# A minibinder against a Pontibacillus DUF4937 protein

The target is a DUF4937 domain-containing protein from Pontibacillus, possibly a single domain of it.

Target sequence: MYIKKIVCTVQEEKREAFDQAQRQWAPLSQVSGFLGQVGGWNGDDAVIIAFWESKEAYKSFMEDVHDQIFNHNRQKNTYNSISVTLCKTNKIYTQLREALLETNTISMNKTDQRLFTMIASDEHSEEVIYLAFHPNEKGDIRLYHPWTVLPNE

Starting minibinder: MSEKEKLFEEIIKLIEKYLGQNKKQFEKIKKMLKKAFELKKKKGKTKKEKKELKEFADKIIDDLENKFGQRGLKKEYKEVKELIKKLFLEE

The two are predicted to dock like this:
């Protein structure tokens, strides 16, 4: 499984444009190997987290589909800065869809074992990354439902 | 300044131009490139070290593809990719 983390710094004057562009990713639901996308706010940062079955599915999407959606949504220039991290895990997470539906906040720190938690590594630095999925307000990233995209059943 | 050093500085300048808005991200990429460049400059590399250099360059290229691609900068990525190949993957 591959996990893409995007962090955009979005100053106040750009927030509406960013929100409108990010709401328009529904076409992802039909992309082969797409497992889900969520996003939300951590202060002035917009954080987007996307889940892919394989690197091949992800790279096919980036090659053939991404720019059409990105350009149609007018997403360019909706943020002040961007950071992109691609993470890998060999573990199978069969509960991911249910977790994304139940989650209100996400934290990236090692947390209580009672939470649904994904463990992955940055593919390029090999740094370990945790994603803990909170049904409450305890996580740093407050999910914003209009940015949620789930795969077609 | 040698031809290799000029090419390395050009690669760094282009990456800063397109990805430098996030300083932490840029500094991580720059550090990876510096490490690869020190290995490139080493005389009498072993077969293992030549393989390591190729793997390192391929990792940097892959990382840049994702970062440039996310911004819709595929043409700019291809330009930087060719310079990296020229510096690290050609004799």
């Amino acid at each position: 499984m591959y996990i893409k983390k995007i962090v955009c710094t979005v100053q106040e004057e750009k927030r509406e444009a960013f929100d409108q562009a990010q709401r328009q990713w529904a076409p992802l639901s039909q992309v082969s190997g797409f497992l889900g996308q969520v996003g939300g706010w951590n202060g002035d940062d917009a954080v987007i987290i996307a889940f892919w079955e394989s690197k091949e599915a992800y790279k096919s999407f980036m090659e053939d589909v991404h720019d059409q959606i990105f350009n149609h949504n007018r997403q360019k220039n909706t943020y002040n800065s961007i950071s992109v991290t691609l993470c890998k895990t060999n573990k199978i997470y069969t509960q991911l869809r249910e977790a994304l539906l139940e989650t209100n906040t996400i934290s990236m720190n090692k947390t209580d074992q009672r939470l649904f938690t994904m463990i992955a590594s940055d593919e390029h630095s090999e740094e370990v990354i945790y994603l803990a999925f909170h049904p409450n307000e305890k996580g740093d990233i407050r999910l914003y439902h209009p940015w949620t995209v789930l795969p077609n059943e | 300044m040698s031809e290799k050093e000029k090419l390395f500085e050009e690669i760094i300048k282009l990456i800063e131009k397109y990805l430098g808005q996030n300083k932490k991200q840029f500094e991580k990429i720059k550090k990876m490139l510096k490490k690869a460049f020190e290995l490139k400059k080493k005389k009498g590399k072993t077969k293992k070290e030549k393989k390591e250099l190729k793997e390192f360059a391929d990792k940097i290229i892959d990382d840049l593809e994702n970062k440039f691609g996310q911004r819709g900068l595929k043409k700019e990525y291809k330009e930087v990719k060719e310079l990296i190949k020229k510096l690290f993957l050609e004799e």

All structures and binding effects described here were predicted by computer, and none was measured in a laboratory.

## The binder's third helix

The first variant was Asn66Val/Gly69Tyr, both in the binder's helix 3. Asn66 had hydrogen-bonded to target Tyr58, while Gly69 only grazed target Met62, His66 and Asp67. The variant scored far below its parent, the starting design, and was discarded. No reliable complex was predicted, so there were no new contacts to explain the drop.

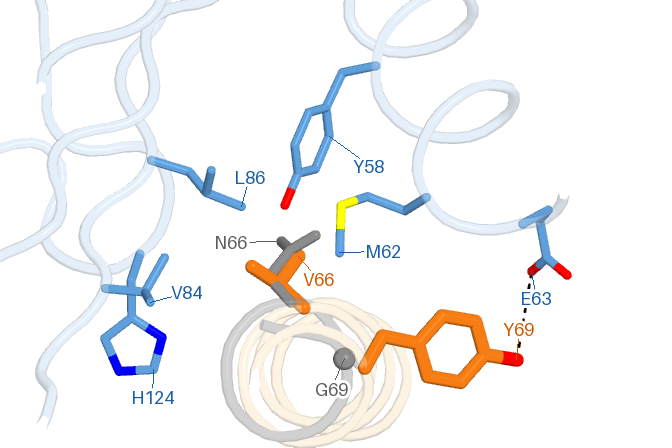
Asn66Val/Gly69Tyr near target Tyr58, Met62 and Leu86, with old side chains in gray, new ones in orange and target residues in blue. Throughout, dashed lines are the polar contacts of just the one model drawn; the description keeps to bonds found in a majority of the models.

Asn66Val/Gln70Ser paired the same valine with another helix 3 mutation. Gln70 had hydrogen-bonded to target Lys4 and His66 and rested against Lys4, Ile6 and Val84. This variant was predicted to bind more tightly and became the parent. Val66 packed against target Leu86, and Ser70 kept the Lys4 bond and the Val84 contact. Elsewhere, binder Lys28 gained a salt bridge to target Glu127, and binder Asp62 touched target His124. Valine plausibly suited the nonpolar leucine, and serine bonded with less bulk, but their contributions could not be separated.

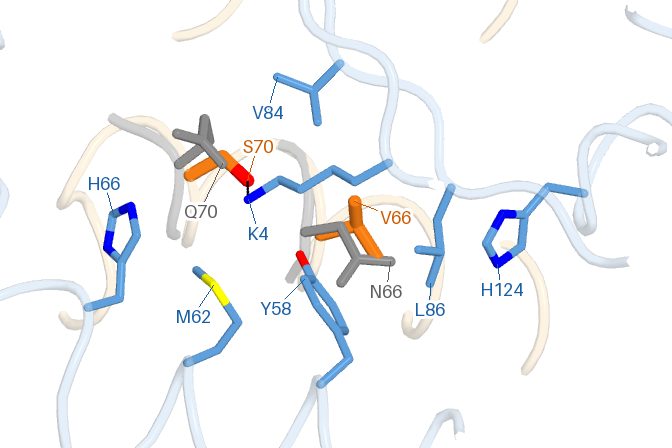
Asn66Val/Gln70Ser with target Lys4, Tyr58, Val84 and Leu86.

## The target's Ser81–Val84 strand and Asp67

Gln21His/Lys74Ile altered a binder loop and helix 4. Gln21 had lain against target Ser81, while Lys74 had formed a salt bridge with target Asp67 and a hydrogen bond to the Met62 backbone. The predicted effect was strongly negative, and the parent was kept. The model found no dependable binding arrangement. Isoleucine could make neither of the lysine's polar interactions, although the histidine might also have mattered.

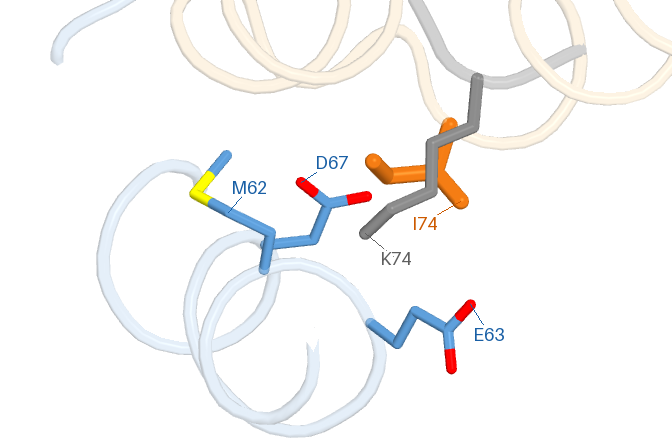
Lys74Ile beside target Met62, Glu63 and Asp67.

Gln25Ile/Met32Asn lay in helix 2. Gln25 had packed against target Ser83 and hydrogen-bonded to both Ser83 and the Val84 backbone, whereas Met32 merely brushed target His124. The pair was predicted to bind much more weakly and was dropped. Its placement on the target was uncertain. Losing an amide that bonded to the strand was a plausible cause, but Met32Asn could not be excluded.

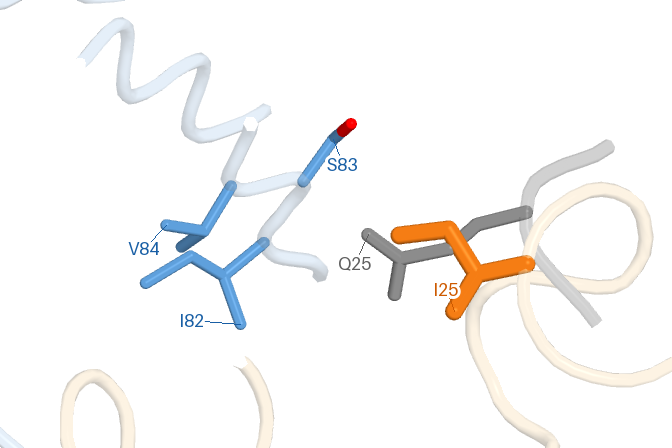
Gln25Ile beside target Ile82, Ser83 and Val84.

Lys74Ile was then made alone, replacing the lysine that reached target Asp67 and the Met62 backbone. It scored far below the parent, which stayed in place, and yielded no trustworthy complex. This mutation was therefore sufficient for a large predicted loss without Gln21His. The acidic patch probably favored a long, positive hydrogen-bond donor over a branched hydrocarbon.

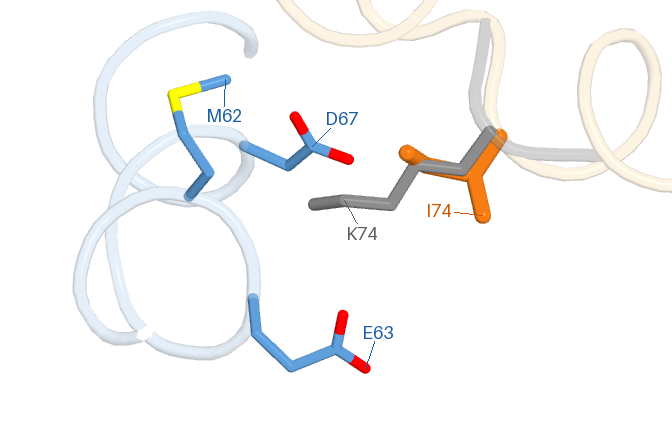
Lys74Ile overlaid on the parent's pose, with target Met62, Glu63 and Asp67.

## Around the target's Met62 and Val84

Gln21Pro/Gly69Tyr replaced the loop glutamine touching target Ser81 and the helix 3 glycine skimming target Met62, His66 and Asp67. The predicted effect was positive, and both mutations passed into the new parent. Tyr69 laid its ring against target Met62 and hydrogen-bonded to Glu63, while Pro21 hardly touched target Asn80 and Ser81. Binder Asn22 gained packing and a backbone hydrogen bond at target Ile82, and binder Lys74 reached the target's Glu63 backbone.

The tyrosine probably covered surface that glycine had left bare, and the proline may have stiffened its loop, though neither was tested alone. Val66 and Tyr69, which had scored poorly together in the first variant, now coexisted alongside Pro21 and Ser70. Their effect apparently depended on the surrounding sequence.

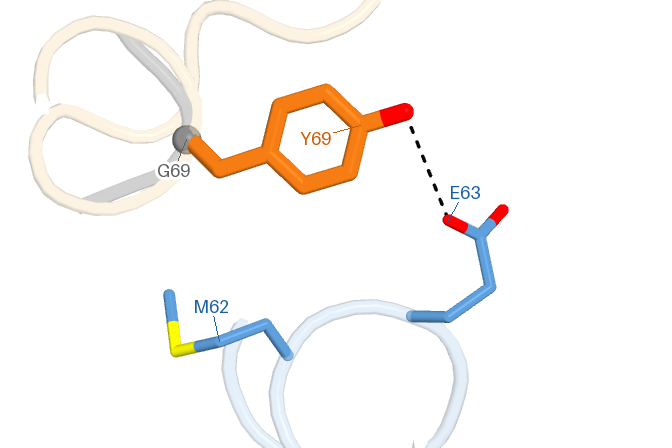
Gly69Tyr beside target Met62 and Glu63.

Tyr69Lys/Leu73Phe exchanged that tyrosine, with its contacts to target Met62 and Glu63, and a loop leucine at the fringe of target Lys76. Predicted binding was much weaker, so neither mutation was kept. No convincing complex emerged. Lysine might have paired with Glu63, but it offered no ring to cover the methionine, and the phenylalanine's part remained unknown.

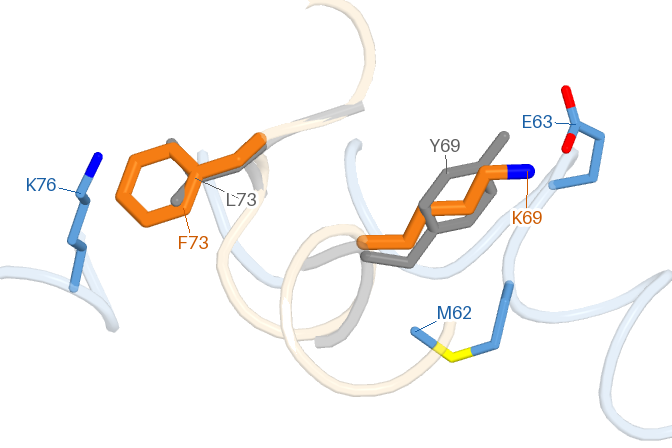
Tyr69Lys/Leu73Phe overlaid on the parent's pose, with target Met62, Glu63 and Lys76.

Lys67Asn/Lys74Arg changed two binder lysines. Lys67, in helix 3, had hydrogen-bonded to the backbone of target Val84. Lys74 had bonded to the backbone of target Met62 and Glu63, packed against Glu63 and paired with Asp67. The variant scored below the parent and was set aside. Arg74 preserved all those contacts and added a salt bridge to Glu63, but Asn67 scarcely reached Val84, and binder Asp63 lost its hydrogen bond to target His124. The shorter residue at 67 seemed the likelier cause, although arginine was never tried alone.

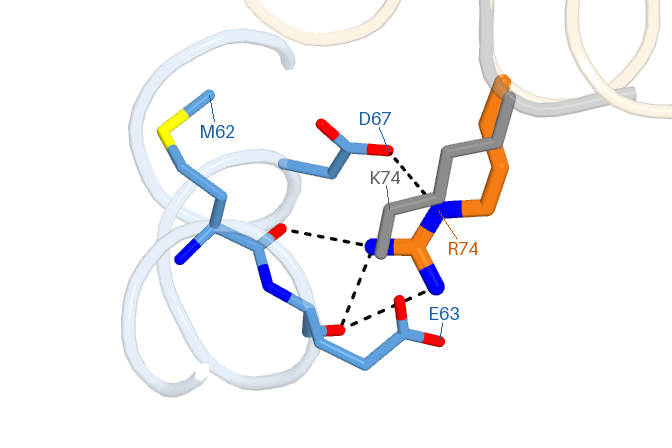
Lys74Arg with target Met62, Glu63 and Asp67.

Tyr69Lys/Gly72Lys replaced the tyrosine on target Met62 and Glu63 together with a loop glycine in faint contact with target Asp67 and Phe70. The predicted effect was large and negative, leaving the parent unchanged. The binder could not be placed reliably. Both variants with Lys69 had now fared poorly, which suggested that the ring mattered, though removing the glycine could also have strained the loop.

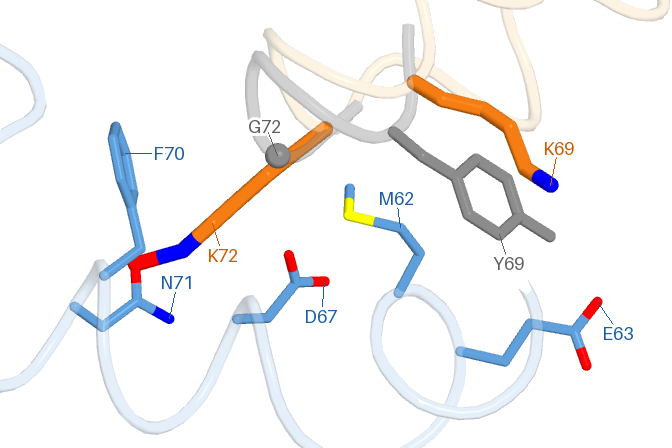
Tyr69Lys/Gly72Lys near target Met62, Glu63, Asp67 and Phe70.

Lys67Ala changed only the lysine bonded to the backbone of target Val84. It was predicted to bind far more weakly than the parent and was not carried forward. Ala67 made no lasting contact. Binder Gln25 also lost its hold on target Ser83, and binder Lys28 lost a salt bridge it had been making to target Asp122. Binder Lys59 settled against target His124, while binder Asp63 approached the like-charged Asp122. The long lysine probably helped to align the binder along the strand, a job that neither alanine nor asparagine had the reach to do.

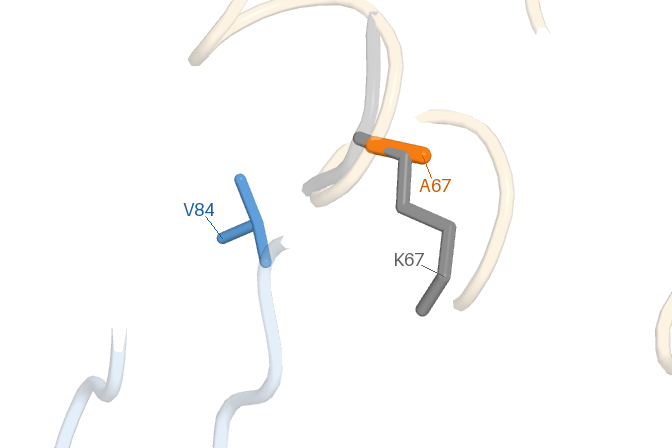
Lys67Ala beside target Val84.

## Along the binder's second and third helices

Asp63Tyr replaced a helix 3 aspartate that had packed against target His124 and hydrogen-bonded to it through both side chain and backbone. This single mutation scored far below the parent and was discarded. With no credible complex to inspect, one could only infer that the large ring fitted poorly where a compact polar group had sat.

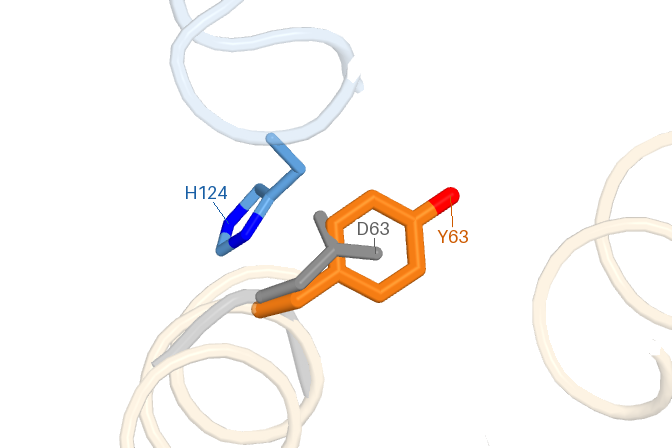
Asp63Tyr beside target His124.

In Glu65Arg/Lys67Tyr, the original helix 3 residues had supplied a salt bridge to target Lys59 and the hydrogen bond to the target's Val84 backbone, respectively. Much weaker binding was predicted, and the parent remained. No well-defined arrangement was found. Arginine would have brought positive charge toward a target lysine, and tyrosine removed the flexible donor at 67, so either could have been responsible.

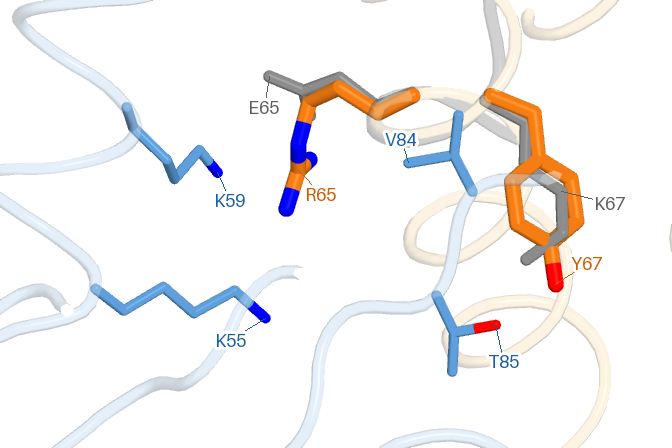
Glu65Arg/Lys67Tyr overlaid on the parent's pose, with target Lys55, Lys59, Val84 and Thr85.

Pro21Tyr/Ser70His enlarged two binder residues. Pro21 had only skirted target Asn80 and Ser81, while Ser70 had bonded to target Lys4 and touched Val84. The predicted effect was sharply negative, and the variant was dropped. Its binding position was unresolved. A rigid histidine may have fitted less well than serine or the earlier, flexible glutamine, or the loop may have suffered from losing its proline.

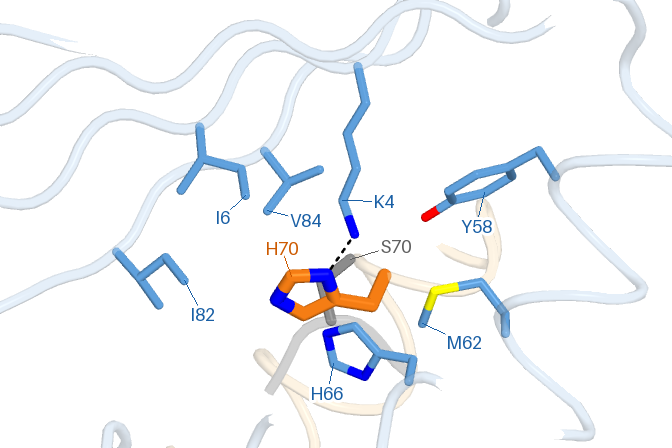
Ser70His among target Lys4, Ile6, His66 and Val84.

Gln25Asn/Val66Glu changed the helix 2 glutamine bonded to target Ser83 and Val84 and the helix 3 valine resting on target Leu86. It scored well below the parent, a large drop, and was not kept. The prediction gave no reliable complex. Asparagine retained the amide but might have been too short, while glutamate would have put a charge beside a nonpolar leucine.

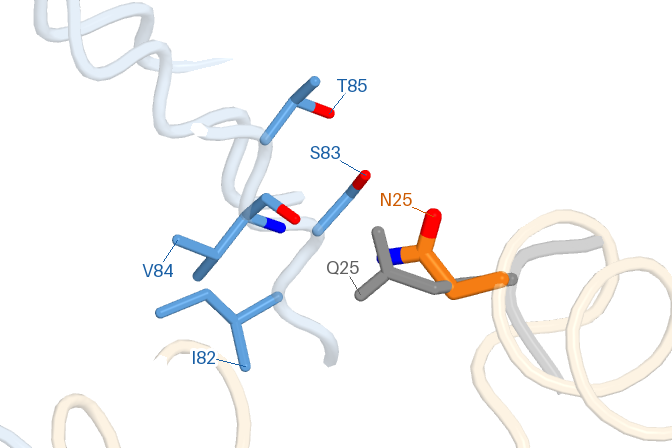
Gln25Asn overlaid on the parent's pose, with target Ile82, Ser83, Val84 and Thr85.

Ile29Val removed one carbon from a helix 2 residue that had no persistent contact with the target. The variant was predicted to bind more tightly and replaced the parent. Val29 made no steady contact either. Binder Lys28 lost its salt bridge to target Asp122, and binder Asp63 moved near that same negative residue. These contacts did not explain the gain, which may have reflected altered packing within the binder.

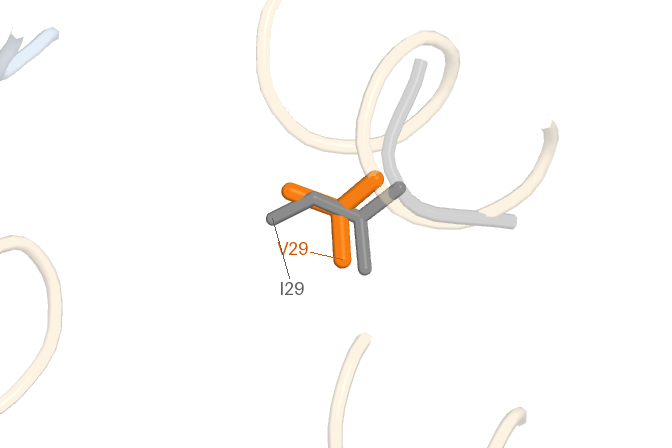
Ile29Val, with no target residue close enough to be drawn.

## The interface as a whole

The best design carried Gln21Pro/Ile29Val/Asn66Val/Gly69Tyr/Gln70Ser. It was predicted to bind far more tightly than the starting design, with a confidently modelled interface.

Final sequence: MSEKEKLFEEIIKLIEKYLGPNKKQFEKVKKMLKKAFELKKKKGKTKKEKKELKEFADKIIDDLEVKFYSRGLKKEYKEVKELIKKLFLEE

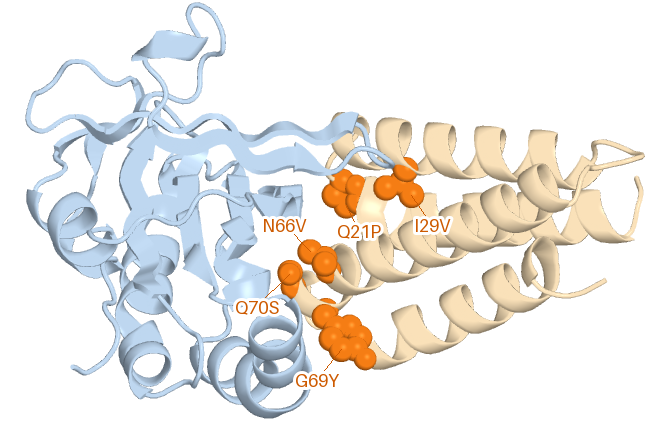
The final complex, with the target in pale blue, the binder in pale orange and side chains that differ from the start as orange spheres.

The predictions favored long hydrogen-bond donors along the target's Ile82–Val84 strand, supplied by binder Gln25, Lys67 and Arg71. They also favored positive charge at binder position 74, facing target Glu63 and Asp67, while binder Asp62 and Glu65 complemented the basic patch of target Lys55 and Lys59. Between these polar contacts, the preferred designs had a nonpolar Val66 against target Leu86, an aromatic Tyr69 across target Met62 and Glu63, and a small polar Ser70 at target Lys4. Pro21 and Val29 accompanied gains with little or no direct contact.

The clearest changes to avoid, each tested alone, were cutting Lys67 back to alanine, making Lys74 hydrophobic and placing tyrosine at 63, even though Asp63 no longer held target His124 in the final model. Paired mutations argued more tentatively against replacing Gln25 or Tyr69, putting a ring at 70, reversing the charge at 65 or adding one at 66.